# Fitting a nanobody to a 2Fe-2S ferredoxin

The chemical problem at this site is that greasy and acidic side chains sit close together, among glycine-containing loops that offer little except backbone. A binder has to cover the nonpolar parts without stranding the polar groups beside them. The target is a 2Fe-2S ferredoxin from Alphaproteobacteria, and the binder is a nanobody. All structures and binding outcomes here come from a prediction model, and none has been measured.

Target sequence: MVLVSYVADNGTVHEVAASVGISLMEAAAMNDVPGIEGDCGGFCACGTCHCYVDESDAAILPDMHELERATLDFAYDVTERSRLACQIPITEQMDGIRVRLPARQY

Starting nanobody: QVQLQESGGGLVQAGGSLRLSCAASERSDSIQLSGWFRQGPGKEREFAAAISLSGVFTYYADSVKGRFTISRDNDKNTVYLQMNSLKPDDTAVYYCAAAEYFPPSAEYFEELADYWGQGTQVTVSS

Numbering runs sequentially along each chain, with no antibody scheme. At the start, the binder's CDR2 loop lies against the target's Glu26, Ala29 and Met30, while CDR3 reaches Met25, His65, Leu67, Cys86 and Gln87. Both loops, along with CDR1 and the framework, meet the target's Phe43.

Each round makes one or more replacements in the parent, meaning the best design so far. They carry forward only if they improve on it.

## Around the target's Leu67, Phe43 and Glu26

Round 1 changes leucine 112 to glutamate, which leaves the binder's predicted hold on the target about as it was. Leu112, in CDR3, rests against the target's Leu67, while the glutamate finds no lasting partner. Elsewhere, the binder's Tyr59 gains a hydrogen bond to the backbone of target Gly38, and its Tyr101 packs less against Gln87. The leucine contact seems dispensable, but with no gain the parent stays.

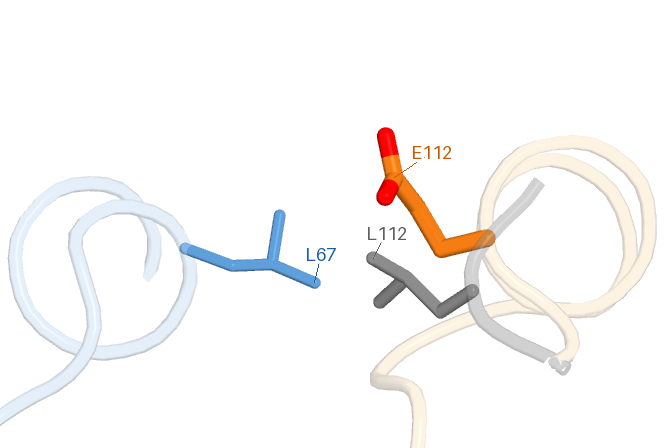
Leucine 112 to glutamate beside target Leu67, with the old side chain gray, the new one orange and target residues blue. Throughout, dashed lines are the polar contacts of just the one model drawn; the description keeps to bonds found in a majority of the models.

Round 2 is the mutant alanine 50 to leucine, and predicted binding is greatly diminished. Ala50, in CDR2, sits against the target's Phe43. With leucine there, the model cannot place the binder reliably. My inference is that this spot has room for a methyl group and little more.

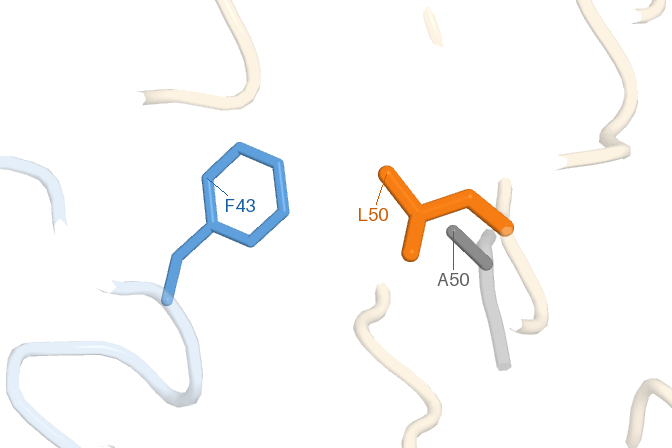
Alanine 50 to leucine, shown with target Phe43.

Round 3 combines leucine 33 to serine, serine 52 to aspartate, serine 54 to isoleucine and serine 105 to threonine. In this model, the set appears to leave the binder far worse at binding, with no trustworthy pose. In the parent, Leu33 lies against the target's Phe43, Ser105 grazes it, and Ser52 and Ser54 hydrogen-bond to target Glu26. Aspartate would set one negative charge against another, and isoleucine has no hydroxyl to offer. Both are plausible causes, though neither is isolated.

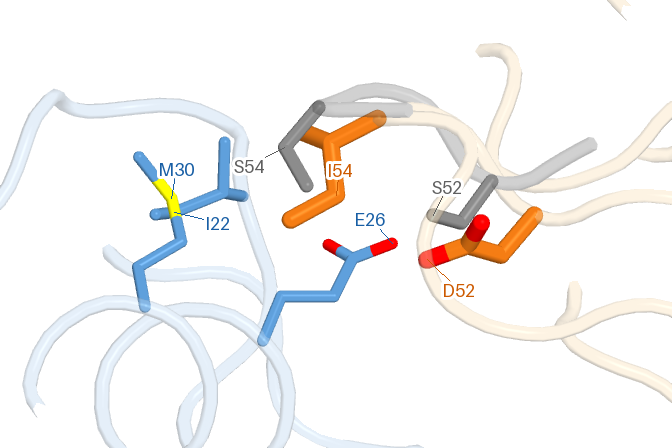
Serine 54 to isoleucine and serine 52 to aspartate, near target Ile22, Glu26 and Met30.

## CDR3 from the target's His65 to Leu67

In round 4, tyrosine 101 to arginine is predicted to boost binding. The tyrosine lies against the target's His65, Leu67 and Gln87, and hydrogen-bonds to Gln87 and the Glu68 backbone. Arginine keeps only the His65 contact and the Gln87 hydrogen bond, so the contacts do not explain the gain. A positive charge may suit the nearby target acids Asp63 and Glu68, although no salt bridge appears. The Arg101 design becomes the parent.

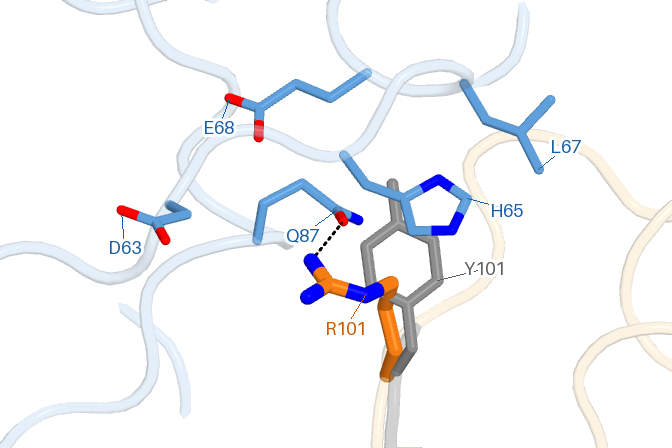
Tyrosine 101 to arginine among target Asp63, His65, Leu67, Glu68 and Gln87.

In round 5, the phenylalanine 102 to leucine form is expected to grip the target far less tightly. Phe102 spans the target's Met25, Phe43 and Cys86, and its backbone hydrogen-bonds to Gln87. Leucine keeps Cys86 and the hydrogen bond but loses Met25 and Phe43, and the binder's Leu112 leaves target Leu67. Small gains against target glycines do not compensate. Being hydrophobic is apparently not enough here, and the ring's reach probably matters.

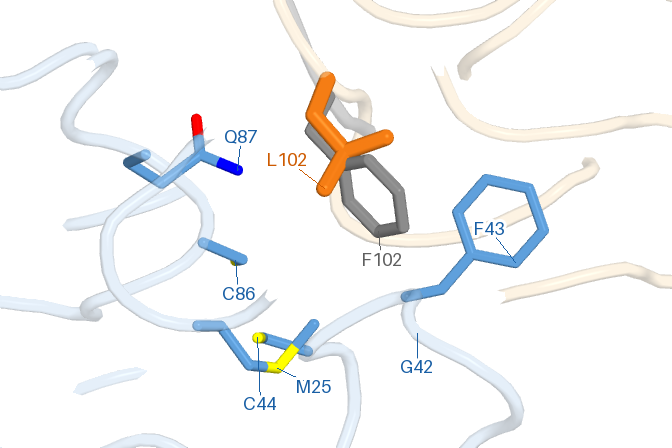
Phenylalanine 102 to leucine, with target Met25, Phe43, Cys86 and Gln87.

Round 6, tyrosine 108 to phenylalanine, leaves the modelled hold essentially unchanged. Either ring lies against the target's Leu67, and the binder's Phe109 picks up a contact with target Phe43. The hydroxyl seems to contribute little. The parent keeps Tyr108.

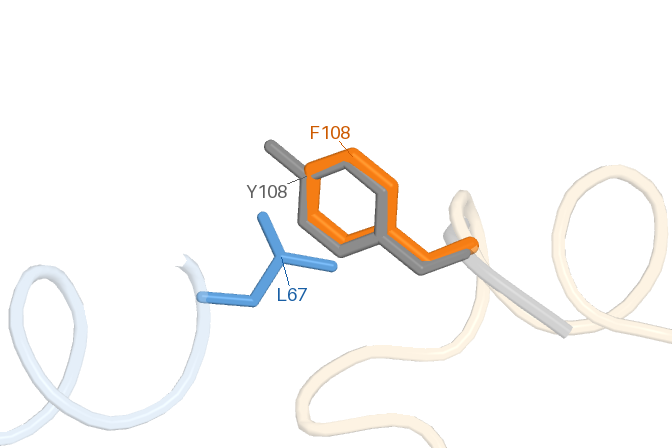
Tyrosine 108 to phenylalanine beside target Leu67.

## The helical faces of the site

Round 7 is the mutant valine 56 to proline, with computed binding sharply diminished. Val56 nestles against Glu26, Ala29 and Met30 on a target helix, and the proline version yields no dependable complex. Proline removes a backbone NH and restricts the chain, so it may distort the CDR2 turn that presents the binder's Ser52 and Ser54.

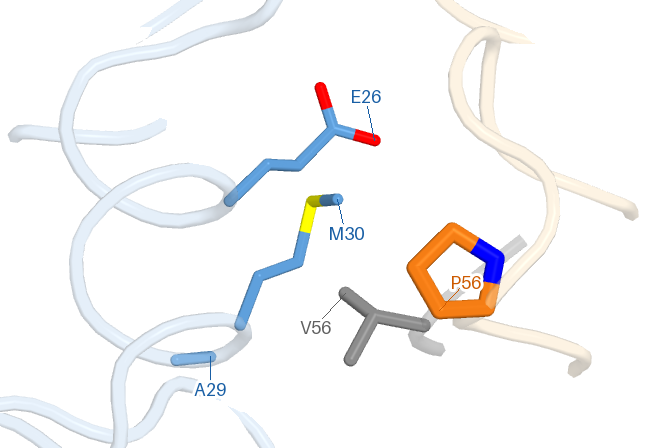
Valine 56 to proline against target Glu26, Ala29 and Met30.

Round 8 brings aspartate 29 to tyrosine, leucine 53 to tyrosine, proline 104 to isoleucine and tyrosine 108 to methionine. In the model, these appear to leave the binder worse at binding. Ile104 retains the parent's backbone hydrogen bond to target Ala45 and spreads from Leu67 onto Ala45, Glu68, Thr71 and Gln87. Met108 still meets target Leu67, and binder position 29 remains marginal.

Tyr53, however, gives up the leucine's packing on target Ile22 and its backbone hydrogen bond to Glu26. The binder's Val56 also loses Glu26, and its Leu112 loses Leu67. The blame cannot be assigned, but broader contact at one position does not ensure a better design.

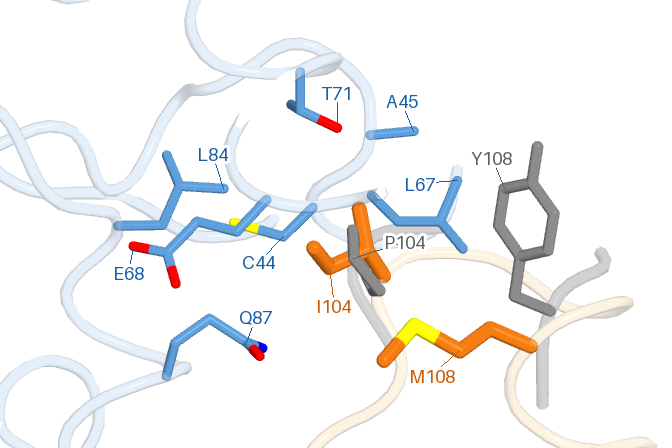
Proline 104 to isoleucine and tyrosine 108 to methionine, near target Ala45, Leu67, Glu68, Thr71 and Gln87.

In round 9, proline 104 to alanine reduces predicted binding. The proline's packing against target Leu67 and its backbone hydrogen bond to Ala45 both disappear, leaving alanine only brushing Phe43, Ala45 and Thr71. The binder's Phe109 reaches target Phe43, which does not make up the difference. Proline probably supplies both a nonpolar surface and a useful loop shape.

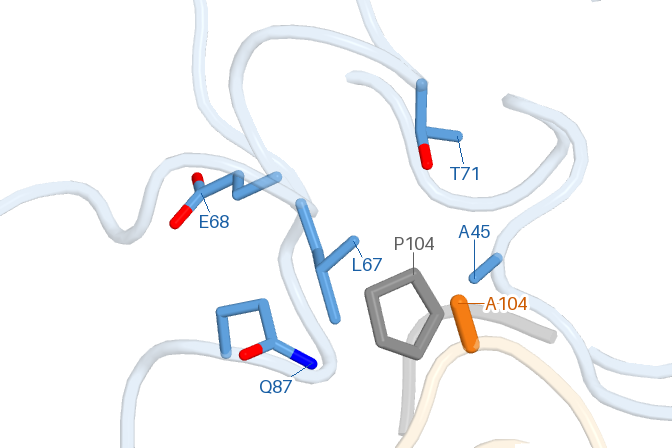
Proline 104 to alanine, with target Ala45, Leu67 and Thr71.

## Binder positions 53 and 101 to 106

In round 10, the arginine 101 to proline form is predicted to grip much less tightly. Arginine touches the target's His65 and hydrogen-bonds to Gln87, whereas proline holds no stable contact. Tyrosine and arginine both have the length and polar groups to work here. Proline lacks them and may also bend CDR3 unhelpfully.

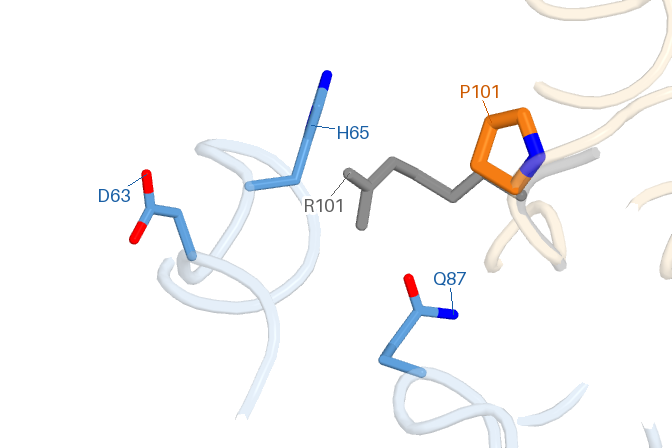
Arginine 101 to proline near target Asp63, His65 and Gln87.

Round 11, leucine 53 to phenylalanine, leaves the computed hold far looser. The ring still meets target Ile22, but the backbone hydrogen bond to Glu26 goes, and the binder's Val56 comes away from Glu26 and Ala29. A rigid ring may lever CDR2 off the helix. That would also fit round 8, where Tyr53 comes with a similar loss at Val56.

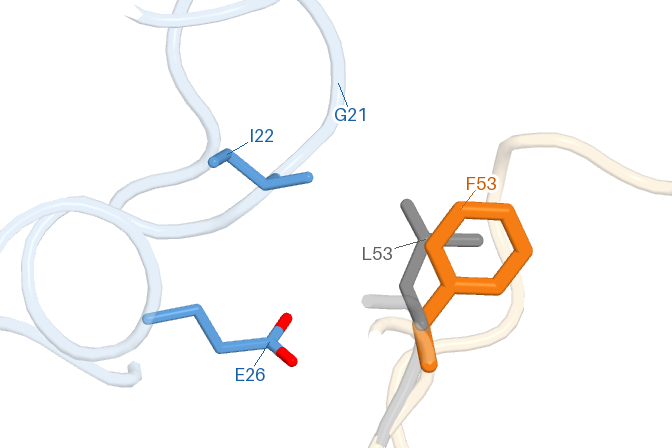
Leucine 53 to phenylalanine beside target Gly21, Ile22 and Glu26.

Round 12 is the mutant phenylalanine 102 to tryptophan, and modelled binding is diminished. Tryptophan keeps the target's Met25 and Cys86 and the backbone hydrogen bond to Gln87, but misses Phe43. The drop is smaller than with leucine, which suggests that an aromatic helps but the larger indole fits imperfectly.

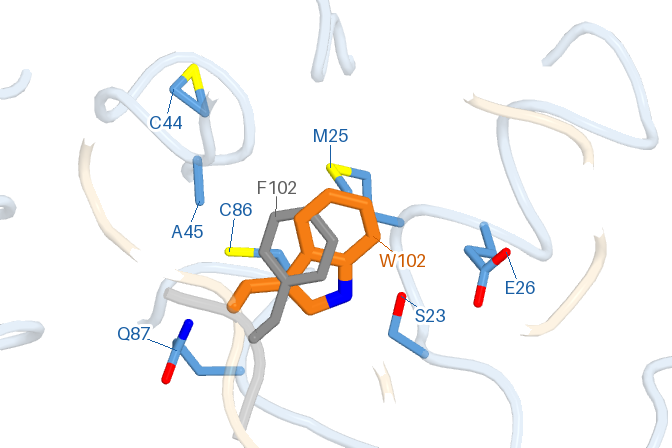
Phenylalanine 102 to tryptophan among target Met25, Cys86 and Gln87.

Round 13 joins valine 56 to phenylalanine, tyrosine 59 to asparagine, phenylalanine 102 to arginine and alanine 106 to serine. Together they appear, in this model, to make the binder far worse at binding. Arg102 forms a salt bridge with target Glu26 and a hydrogen bond to the Gly42 backbone, but loses Phe43. Asn59 shifts from target Gly42 to Gly41, bonding to its backbone, and both it and Ser106 still touch Phe43. Meanwhile, binder positions 52 and 56 stop packing against Glu26. The new polar contacts may come at CDR2's expense, though the replacements cannot be judged separately.

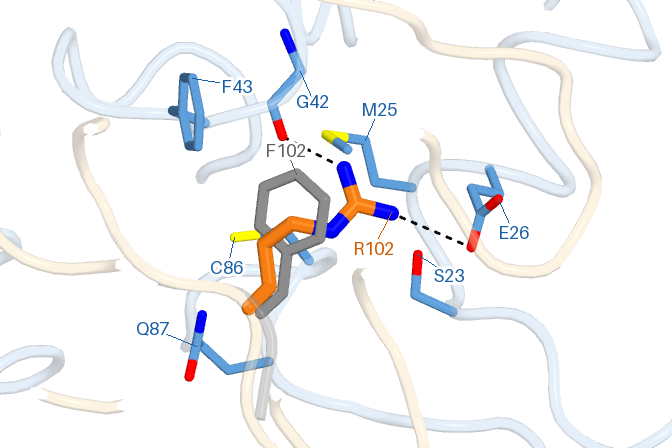
Phenylalanine 102 to arginine, with target Met25, Glu26, Gly42, Phe43 and Cys86.

In round 14, glutamine 32 to lysine, proline 103 to isoleucine, proline 104 to leucine and alanine 106 to valine jointly reduce predicted binding. Lys32 keeps the hydrogen bond to the target's Gly21 backbone but leaves Pro89. Ile103 only skims target Phe43, which the proline covers, while Val106 stays on it. Leu104 adds target Cys44 and Gln87. Despite some gains elsewhere, the binder's Arg101 loses His65, Phe102 loses Met25, and Ser52 packs less on Glu26. Removing both prolines may let CDR3 shift, but this round cannot establish that.

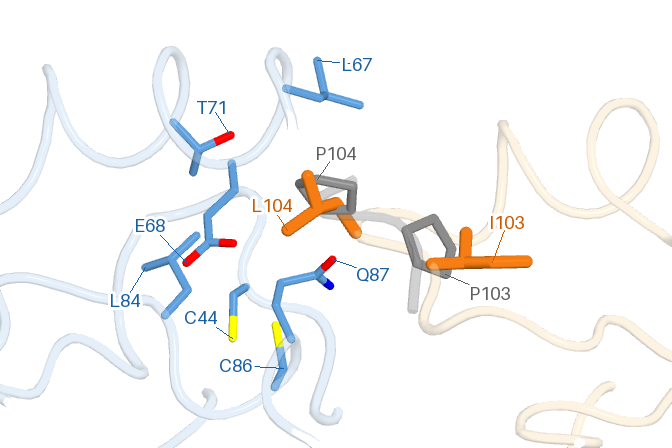
Proline 104 to leucine and proline 103 to isoleucine, near target Cys44, Leu67 and Gln87.

## The target's Gly21 and Gly42 loops

In round 15, the leucine 53 to arginine form is expected to grip the target more tightly. Arginine keeps the contact with target Ile22 and extends onto Gly21. The backbone hydrogen bond to Glu26 disappears, so its loss alone probably does not explain round 11. A flexible chain may lie along this edge more easily than a ring, and its charge may suit an acidic target. Arg53 joins Arg101 in the parent.

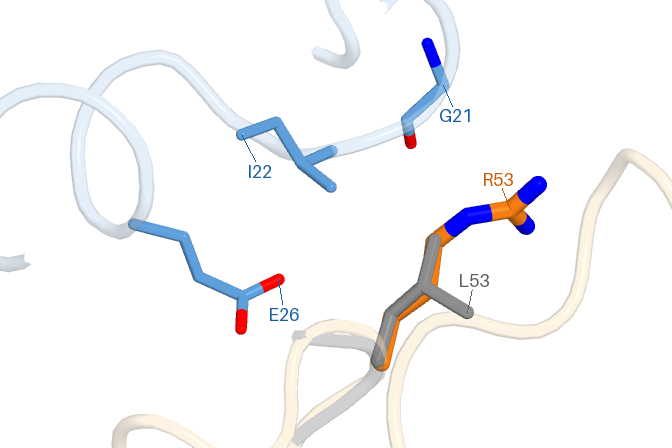
Leucine 53 to arginine beside target Gly21, Ile22 and Glu26.

Round 16, tyrosine 59 to serine, leaves the predicted hold looser. The tyrosine covers the target's Gly42 and Phe43, while serine hardly reaches Gly41 and Phe43. The binder's Ser54 also loses its contact with target Met30. In this parent, the smaller residue seems to leave the loop poorly covered.

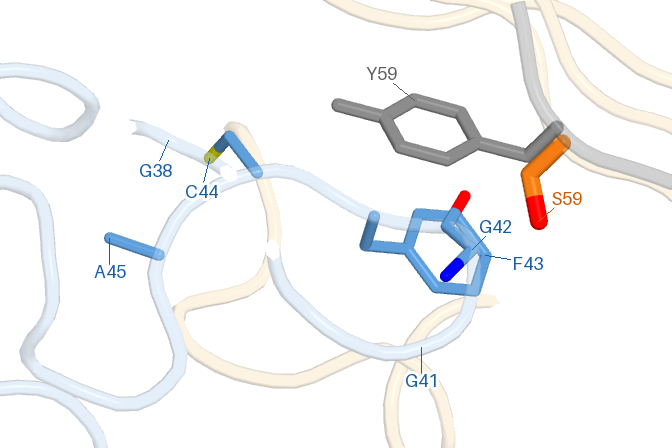
Tyrosine 59 to serine, with target Gly41, Gly42 and Phe43.

Round 17 is the mutant with serine 54 to lysine, phenylalanine 57 to tyrosine, phenylalanine 102 to leucine and tyrosine 108 to valine. Predicted binding is severely diminished, and no reliable pose emerges. In the parent, Ser54 hydrogen-bonds to target Glu26, Phe57 covers Met25, Glu26, Ala29 and Gly38, Phe102 meets Met25 and Cys86, and Tyr108 touches Leu67. Leu102 is already costly alone in round 5 and may be enough to explain this, so the other replacements remain unjudged.

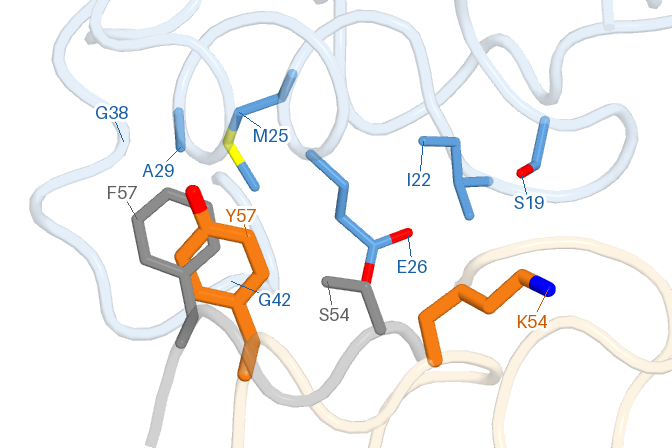
Phenylalanine 57 to tyrosine and serine 54 to lysine, near target Met25, Glu26, Ala29 and Gly38.

Round 18 combines tyrosine 59 to serine, phenylalanine 102 to tyrosine, serine 105 to alanine and alanine 106 to isoleucine. In this model, they appear to leave the binder better at binding. Tyr102 keeps the target's Met25, Cys86 and Gln87, adds Gly42 and Phe43, and hydrogen-bonds to the Gly42 backbone. Ala105 settles against target Ala45, where the serine only grazes Phe43. Ile106 and Ser59 both touch Phe43, and the binder's Phe57 moves from target Gly38 to Gly42.

Ser59 is unfavorable alone, so its companions either offset it or change its setting, perhaps by covering Gly42 in Tyr59's place. The credit belongs to the set, and all four carry forward.

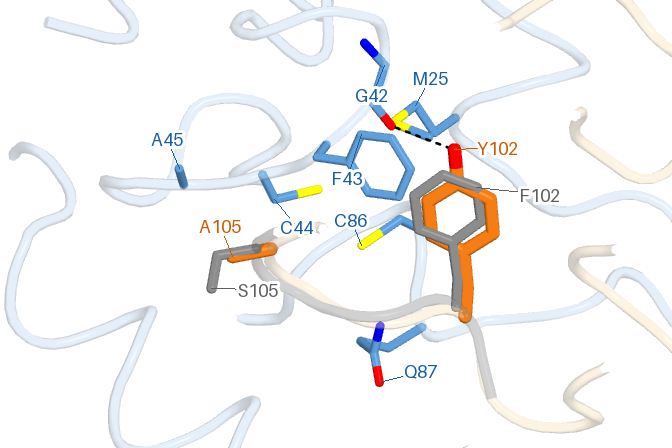
Phenylalanine 102 to tyrosine and serine 105 to alanine, with target Met25, Gly42, Phe43, Ala45 and Cys86.

## The whole interface

The round 18 design is the best overall, with a confidently modelled interface and far better predicted binding than the start. It carries Arg53, Ser59, Arg101, Tyr102, Ala105 and Ile106. In this complex, Arg53 also hydrogen-bonds to the target's Gly21 backbone, while Arg101 retains only its His65 contact.

Final nanobody: QVQLQESGGGLVQAGGSLRLSCAASERSDSIQLSGWFRQGPGKEREFAAAISRSGVFTSYADSVKGRFTISRDNDKNTVYLQMNSLKPDDTAVYYCAAAERYPPAIEYFEELADYWGQGTQVTVSS

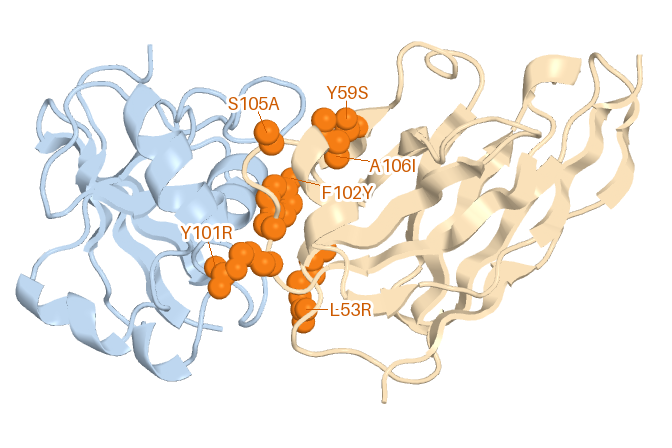
The final complex, with the target pale blue, the binder pale orange and side chains that differ from the start as orange spheres.

## What this target wants

At the center, the predictions favor a six-membered aromatic ring at binder position 102, against the target's Met25 and Cys86. Phenylalanine beats leucine and tryptophan, and the best design uses tyrosine, which also bonds to the Gly42 backbone. Target Phe43 is surrounded by the binder's nonpolar Leu33, Pro103 and Ile106, while position 50 does better as alanine than leucine.

On the target's Glu26 helix, the favored designs keep the binder's Ser52 and Ser54 as hydrogen-bond donors, with Val56 and Phe57 as nonpolar cover. At the edges they favor arginine at binder positions 53 and 101. Pro104 is worth keeping against target Ala45 and Leu67, whereas binder positions 108 and 112 tolerate the single replacements tried.

The predictions argue against proline at binder positions 56 or 101, an aromatic ring at 53, and shrinking Tyr59 with no accompanying change. They also favor checking the whole interface after each replacement, since a new salt bridge or broader packing can come with losses elsewhere.